How does a small protein grip a surface that is part charged loop, part exposed strand and part greasy helix? Charges need partners to replace the water they lose, a strand edge needs backbone hydrogen bonds, and nonpolar side chains need cover. Here an 83-residue minibinder faces that problem on an ArgP/LysG family DNA-binding transcriptional regulator from Pseudomonadota.

Target sequence: MSLLSPQVRAFIAVLEEASFERAAKRLSITPSAVSQRIKQLEEKVGQLLVIRQFPCQPTPAGEKLLSRVKPMSLLEAEVLEDFMPEADNMAHAKTFSIAVNEDSLSTWLLGALSDLYQEHNHQFDIQIDNEDFTVEHLKNGTVIGALTSEKKPLQGCVSHSIGAMRYFAVATPEFYQQYFKHGLTKEAFRQAPMLDYDHKDLLQRNFIEMIINQPVFPTCVHYIPSALGLVDAVKNQMGWCVTQEGLVGNAIESGDLINIAPNVFMDVPLYWQHAGVRSRVLEQITRAFFNHSASVLYR

Starting binder: RRFFSFYIIRVNGIKDDDDGKEYDVMVVFYKGYRFNFYRDLKTGRIVKVRIYNKDGELLKEIDVDLDVSDLDSDLFDELLKKV

Computed backbone of the complex, before any changes:
């Protein structure tokens, strides 16, 4: 049962599945019928919307349209629930695509997602990116909402401040004794092995620059593209890194790790951005995020 | 974990050589500049900012009256107009 046109439904399905064949299975029609519906929509709009390759990709016009019609599909589902509650409301779980950073996923986010699943049968397709690039998924229509460090909302979106992620530099006591016992000096930072998430991770370098007042280039850097992997690398004395407080609190309390600069910490403000429509689902997600982040984020 | 558009590095208990007072300092790196925001320990207000270039040279000191929640890219852009 649908209030949106068959052409719009086919368009959404093709781009969400990235495949005409998978969209056809989802819609219970032939791949040729899916193709014809996309062609009809493109003729009405006067522009190509889908690049017909595997995997399927939207054109720039397709991205713009997708970012507009996905919120409409969300509202359609809520309307049908309100006016047709006797239908098989257990028949279809809804999957929501959300862009997030790994540090949130590794700390507070899964508690919120679990509650949303258990209370509302919401299902999630999580897109991981760094904190500054998650909003691009919202702009191009691939997600309905994003966690971001950008305060200003995209046009057509709303932004909710949910608090700040707190980071500090950690090492084992043994690693500290070897490299930092005489202070946090330029030469100490040059010699101490440093752990970066990837080649774009600037947290450790900016931490050093704040303390030393100039760039310092460590002679040894390991690249470990996992938030929990970085913590394990620190515990194995491979180096030091800047990490989110929620990932290491127990290790700090036990003495397995120490904060190498107890008077220095980094706060990254975090915002939940989503499409600016009045949606029960988006309100439920927003509330769950606010409630579950309270124990980890600083307000 | 990658570069953020901005973030706040908080350093507690910094004694300022110029006035002999102790501050909590919020450090922001933005557009190749470094901003040191000095938070008065009694009032909790940010009372001054020092702006440094990429070579660590002080470009400007500005008296301000801000809360930590006021720190955003629009503020940083406005302050850079004064440099």
């Amino acid at each position: 049962m649908s209030l949106l046109s068959p052409q719009v439904r086919a368009f959404i399905a093709v781009l969400e599945e990235a495949s005409f064949e998978r969209a056809a299975k989802r819609l219970s029609i032939t791949p040729s019928a899916v193709s014809q519906r996309i062609k009809q929509l493109e003729e009405k709009v006067g522009q190509l919307l889908v690049i017909r390759q595997f995997p399927c990709q939207p054109t720039p016009a397709g991205e713009k349209l997708l970012s507009r019609v996905k919120p409409m599909s969300l509202l359609e589902a809520e309307v049908l629930e309100d006016f047709m509650p006797e239908a098989d409301n257990m028949a279809h779980a809804k999957t929501f695509s959300i862009a997030v950073n790994e540090d949130s996923l590794s700390t507070w986010l899964l508690g919120a997602l679990s509650d949303l699943y258990q209370e509302h049968n919401h299902q999630f397709d999580i897109q991981i990116d760094n904190e500054d690039f998650t909003v691009e998924h919202l702009k191009n229509g691939t997600v309905i909402g994003a966690l971001t460090s950008e305060k200003k909302p995209l046009q057509g979106c709303v932004s909710h401040s949910i608090g700040a992620m707190r980071y500090f530099a950690v090492a084992t006591p043994e690693f500290y004794q070897q490299y930092f016992k005489h202070g946090l000096t330029k030469e100490a930072f040059r010699q101490a092995p440093m752990l970066d998430y990837d080649h774009k991770d600037l947290l450790q370098r900016n931490f050093i620059e704040m303390i030393i007042n100039q760039p310092v280039f460590p002679t040894c850097v390991h690249y470990i593209p996992s938030a929990l992997g970085l913590v394990d690398a620190v515990k194995n004395q491979m180096g030091w890194c800047v990490t989110q407080e929620g990932l290491v609190g127990n290790a700090i309390e036990s003495g397995d790790l120490i904060n190498i600069a107890p008077n220095v910490f980094m706060d990254v403000p975090l915002y939940w951005q989503h499409a600016g429509v009045r949606s029960r689902v988006l309100e439920q997600i927003t509330r769950a995020f606010f409630n579950h982040s309270a124990s980890v984020l600083y307000r | 974990r990658r570069f953020f558009s901005f973030y706040i590095i908080r350093v507690n208990g910094i004694k300022d050589d110029d006035d002999g007072k102790e501050y909590d300092v919020m450090v922001v790196f933005y557009k190749g500049y470094r901003f040191n925001f000095y938070r008065d320990l009694k009032t909790g207000r940010i009372v001054k900012v020092r702006i440094y270039n990429k070579d660590g040279e002080l470009l400007k000191e500005i008296d301000v009256d801000l809360d930590v929640s006021d720190l955003d890219s629009d503020l940083f852009d406005e302050l850079l107009k004064k440099v």

Nothing here is measured in a lab: structures and outcomes alike are computed predictions.

Residues numbered above 100 belong to the target, and all others named here to the binder. At the start, the binder's first seven residues form a loop lying against polar residues such as Glu150 and Asp198 and nonpolar ones such as Leu203 and Val268. Its first strand pairs with the backbone of Asn263, Phe265 and Asp267, while Ile9, Val11 and Val27 gather around Met210 on a target helix. Each mutant is compared with the reference, the best design so far.

Does F3Y/F4Q make this a weaker binder? Yes, it is predicted to be weaker. In the reference loop, Phe3 only grazes Asn130 and Lys200, while Phe4 rests on Val268. The mutant cannot be placed reliably, so its contacts are unknown. Trading a nonpolar ring for a polar amide beside Val268 could be costly, but the two mutations cannot be judged separately.

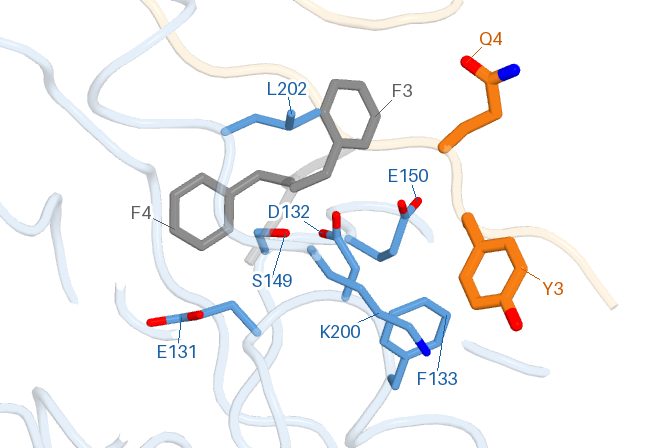
F3Y/F4Q is laid onto the earlier design's pose near Glu131, Phe133 and Lys200, with old side chains gray, new ones orange and target residues blue. Throughout, dashed lines are the polar contacts of just the one model drawn; the text counts only contacts that most of the models share.

Is Y7L a good or bad idea for binding? Neither, really: predicted binding holds steady, and Tyr7 stays. Leucine gives up the tyrosine's contact and hydrogen bond with Asn206 but still touches Leu203, Met266 and Val268, which suggests that nonpolar contact is enough at this loop position.

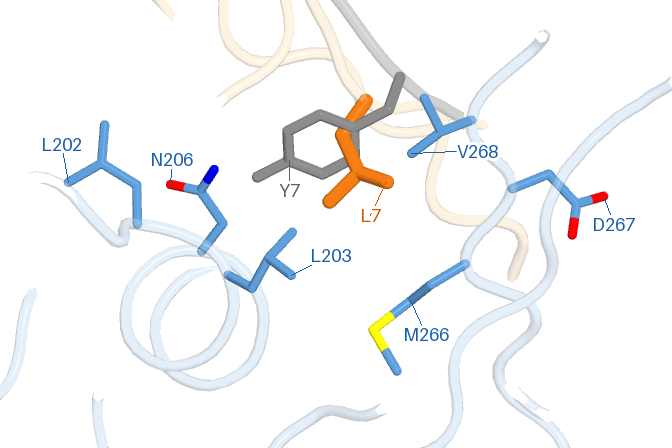
Y7L is shown with the target's Leu203, Asn206, Met266 and Val268.

How would F3M/F4N change the interaction? It would weaken it, by prediction. Again no reliable pose emerges to compare with the two phenylalanines. Both double mutants put an amide at position 4, hinting that the ring on Val268 matters, though position 3 changes each time too.

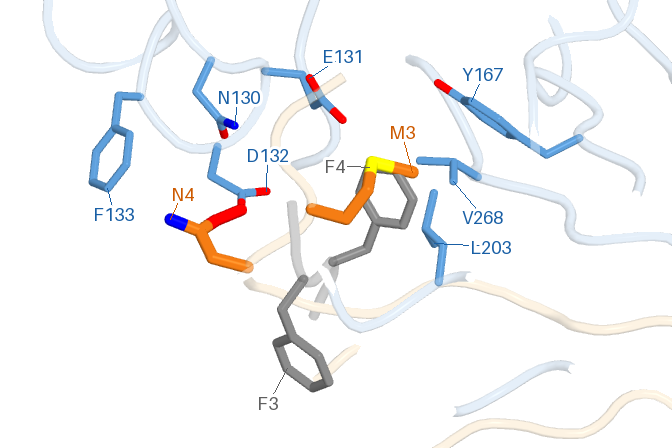
F3M/F4N is shown with the target's Asn130, Tyr167, Leu203 and Val268.

How does S5K compare with the reference? It probably outperforms it, and becomes the new reference. Ser5 hydrogen-bonds to Glu150, whereas lysine forms a salt bridge with it and adds a backbone hydrogen bond to Glu131. Arg2 also gains contact with Tyr197. A positive charge plausibly suits these acidic loops, although the benefit may come from the binder's loop settling differently.

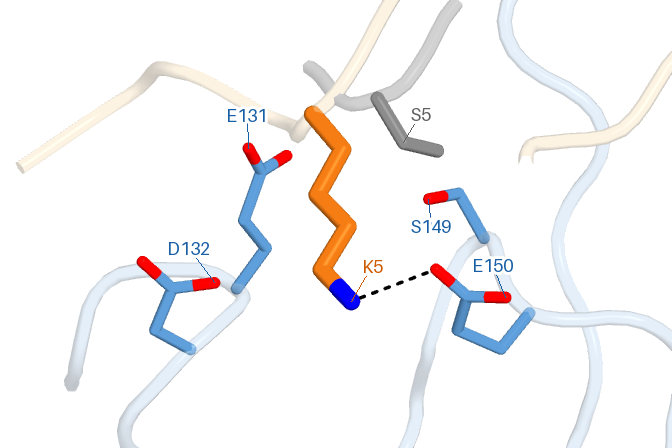
S5K is shown with the target's Glu131, Asp132 and Glu150.

Does the F3H/N12L mutant lose affinity? No, it gains predicted affinity, and both mutations carry forward. Where Phe3 leans on Asn130, histidine hydrogen-bonds to Asp198 and lies against Lys200. On the first strand, Asn12 hardly reaches Asn263 and Phe265, but leucine contacts both and makes a backbone hydrogen bond with Asn263. Elsewhere, Tyr7 regains its bond to Asn206, while Phe4 leaves Leu270 and Arg34 leaves Asn213. A better polar match in the loop, a snugger strand end, or both could be responsible.

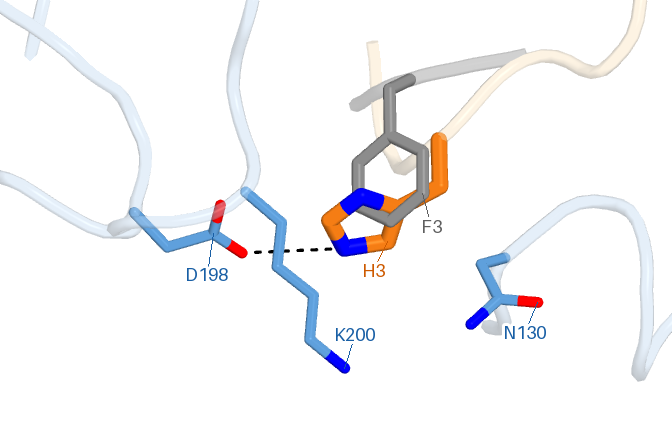
F3H is shown with the target's Asn130, Asp198 and Lys200.

Might V27L weaken the binder? Yes, predicted binding is far weaker. Both side chains reach from the second strand to Met210, and the mutant even adds contacts elsewhere, including a salt bridge from Asp72 to Lys151. The contacts do not explain the loss. Perhaps the shorter, beta-branched valine fits this strand and this space better.

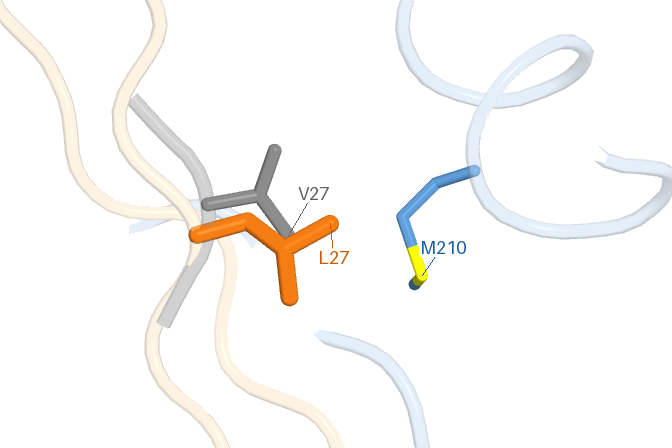
V27L is shown with the target's Met210.

What about H3K, good idea or bad? Bad idea: predicted binding drops sharply. Lysine trades the histidine's hydrogen bond to Asp198 for a salt bridge with Asp132, and brings its positive charge close to Lys200. Lys5 also loses its hold on Glu131, and Val11 on Val264. Repulsion and a disturbed loop may outweigh the new salt bridge.

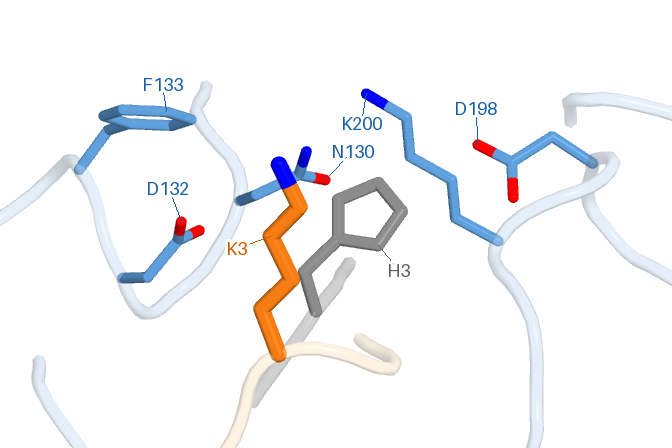
H3K is shown with the target's Asp132, Asp198 and Lys200.

What would R2M do to the interaction? It is expected to weaken it. Arg2 lies against Asn130 and Tyr197, while methionine moves over to Asn101, Glu131 and Thr134. Removing a positive charge from this acidic neighborhood, or leaving Tyr197, may account for the loss.

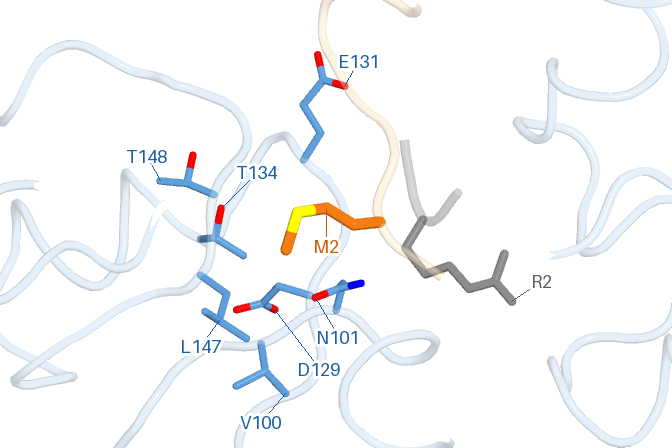
R2M is shown with the target's Asn101, Glu131 and Thr134.

How does K5N measure up to the reference? It probably matches it, so Lys5 stays. The residue's contact and backbone hydrogen bond shift from Glu131 to Asp132. His3 and Phe4 gain contacts as Tyr7 loses Val268, so the loop appears able to rearrange around a neutral side chain here.

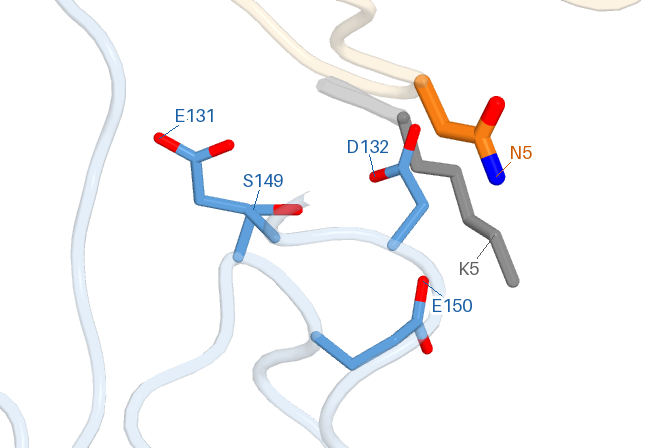
K5N is shown with the target's Glu131, Asp132 and Glu150.

Does R10Y cost the binder affinity? No, predicted affinity rises, and this mutant becomes the reference. Arg10 forms a salt bridge with Asp267 but also sits near the like-charged Arg166. Tyrosine keeps the backbone hydrogen bond to Phe265 and lies against both Phe265 and Asp267. Relief of repulsion and a flat ring across the paired strands may more than repay the lost salt bridge, though some loop contacts shift too.

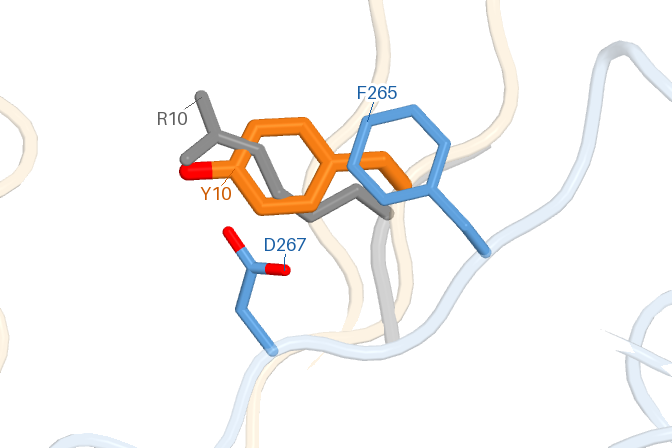
R10Y is shown with the target's Phe265 and Asp267.

Is the binder any weaker with E61T? Not weaker, just equivalent in the prediction, and the mutation is not kept. Neither side chain at this position on the fifth strand makes lasting contact with the target, which likely explains the indifference.

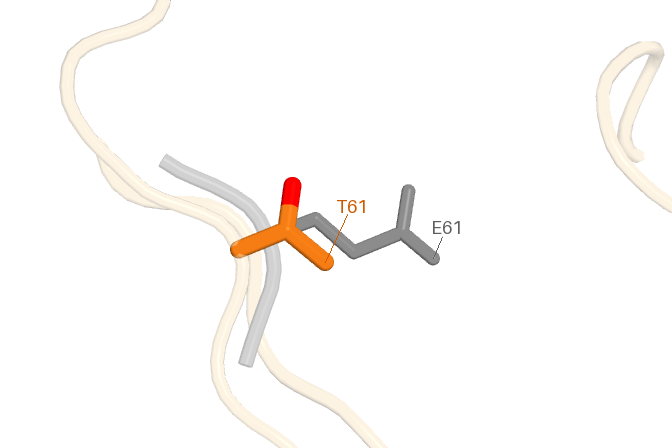
E61T is shown with no target residue close enough to draw.

Is Y10F a good move or a bad one? Neither: modelled binding is about level, and Tyr10 remains. Phenylalanine keeps the same backbone bond and the same contacts with Phe265 and Asp267, suggesting that the ring does the work and the hydroxyl is dispensable.

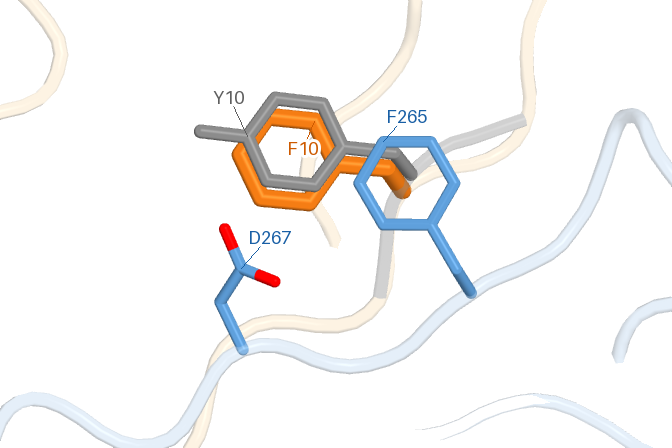
Y10F is shown with the target's Phe265 and Asp267.

How would F29H alter the interaction? It likely wouldn't, and the reference stands. Phe29, on the second strand, touches Met210, whereas histidine has no persistent target contact. This part of the cover over Met210 seems to contribute little.

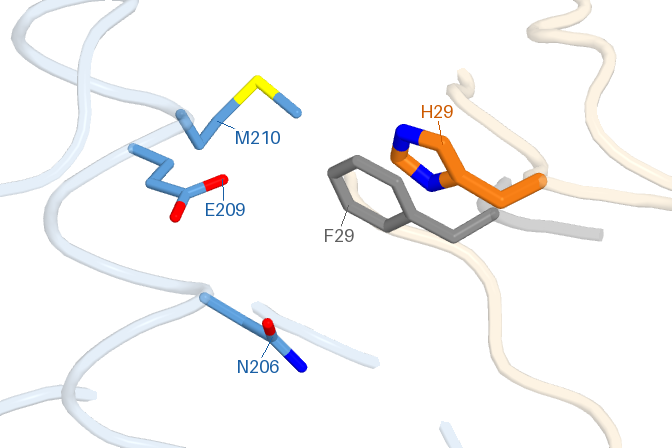
F29H is shown with the target's Asn206, Glu209 and Met210.

How does R1K fare against the reference? It probably does about as well, and Arg1 stays. At the tip of the chain, arginine contacts Asn130 and Tyr197 and forms a salt bridge with Asp198. Lysine retains only Asn130, so either those extra contacts are worth little or a nearby positive charge suffices.

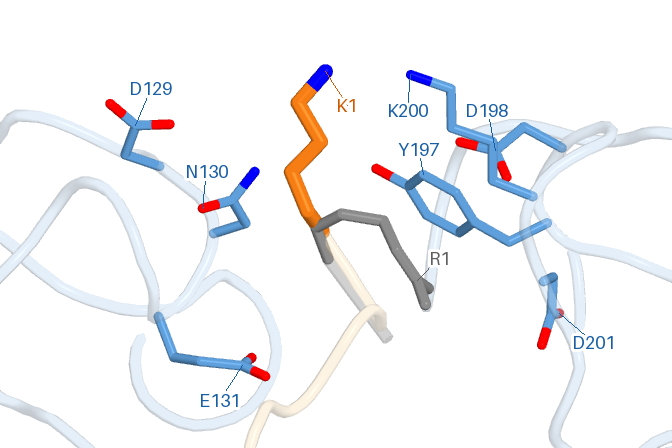
R1K is shown with the target's Asn130, Tyr197 and Asp198.

Does the K5S mutant give up affinity? No, predicted affinity is preserved, and the reference is unchanged. Lys5 now contacts Asp132 and pairs with Glu150, while serine hydrogen-bonds to Ser149 instead. This reverses an earlier improvement at no clear cost, so the value of lysine here apparently depends on the rest of the design.

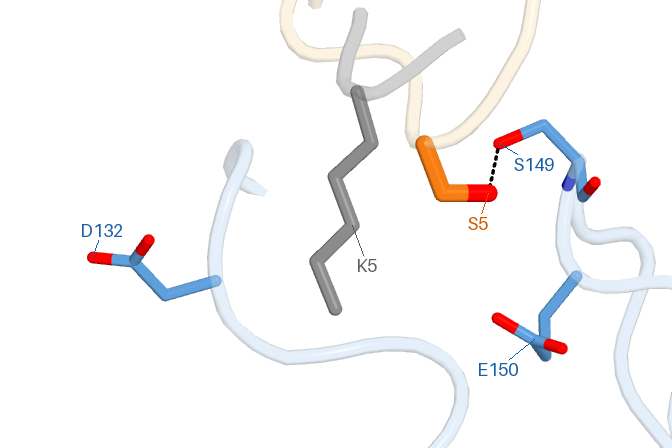
K5S is shown with the target's Asp132, Ser149 and Glu150.

Would I9Y/Y10M leave the binder weaker? Yes, it is predicted to be much weaker. Ile9 nestles against Met210 and Met266, and tyrosine keeps both while adding a hydrogen bond to Asn206. Met10 preserves the strand pairing but loses contact with Asp267. Meanwhile Phe4 comes away from Tyr167 and Leu203. Extra bulk at position 9 or the missing ring at position 10 could be to blame, as neither mutation is tested alone.

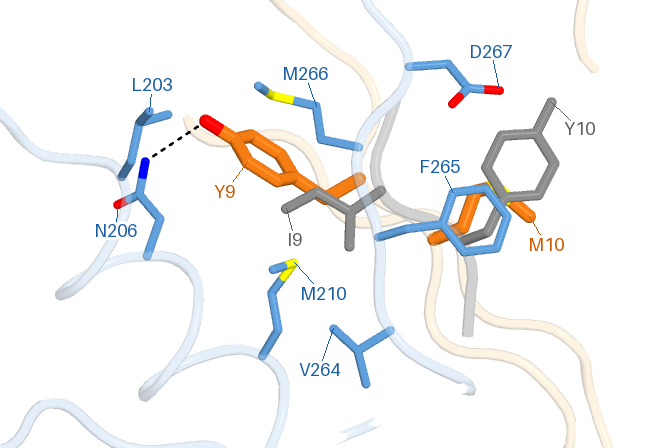
I9Y/Y10M is shown with the target's Asn206, Met210, Phe265 and Met266.

And K5R, good or bad for binding? Neither, really: computed binding holds steady, and Lys5 is kept. Arginine forms its salt bridge with Asp132 rather than Glu150, consistent with a position that has several polar partners to choose from.

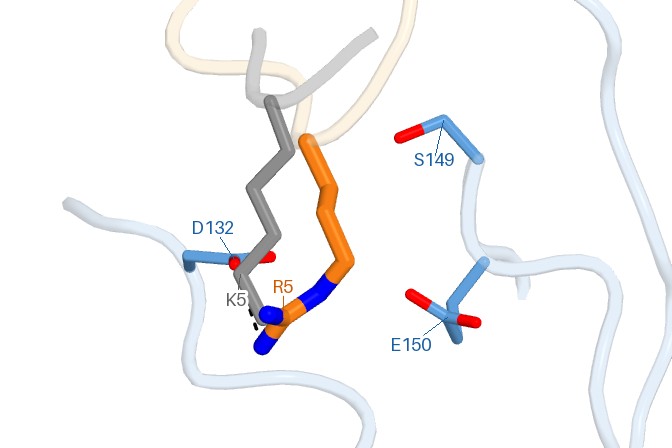
K5R is shown with the target's Asp132, Ser149 and Glu150.

The best design overall carries F3H/S5K/R10Y/N12L. It is predicted to bind far better than the start, and its interface is modelled with confidence.

Final binder: RRHFKFYIIYVLGIKDDDDGKEYDVMVVFYKGYRFNFYRDLKTGRIVKVRIYNKDGELLKEIDVDLDVSDLDSDLFDELLKKV

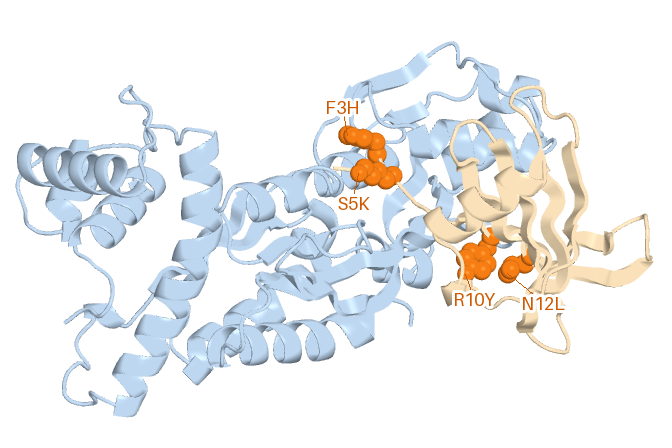
The whole final complex is shown with the target pale blue, the binder pale orange and the side chains of F3H/S5K/R10Y/N12L as orange spheres.

The predictions favor a binder whose positions 8, 10 and 12 pair with the backbone of the target's Asp267, Phe265 and Asn263. Position 10 does best with an uncharged aromatic ring, either tyrosine or phenylalanine. Leu12 and His3 are favored as a pair, with their separate shares unknown. Against Met210, the favored designs keep the beta-branched Ile9 and Val27, while Phe29 matters less.

In the loop, the predictions favor Arg2, which in the final model forms a salt bridge with Asp201 and hydrogen bonds to Gln204 and the backbone of Val242. They probably also favor Phe4, whose ring lies among Tyr167, Leu203 and Val268. Position 5 accepts several polar side chains, position 1 accepts lysine, and position 7 accepts leucine. The changes to avoid are lysine at position 3 beside Lys200, methionine at position 2, leucine at position 27, and the paired mutations that put an amide at position 4 or replace Ile9 and Tyr10 together.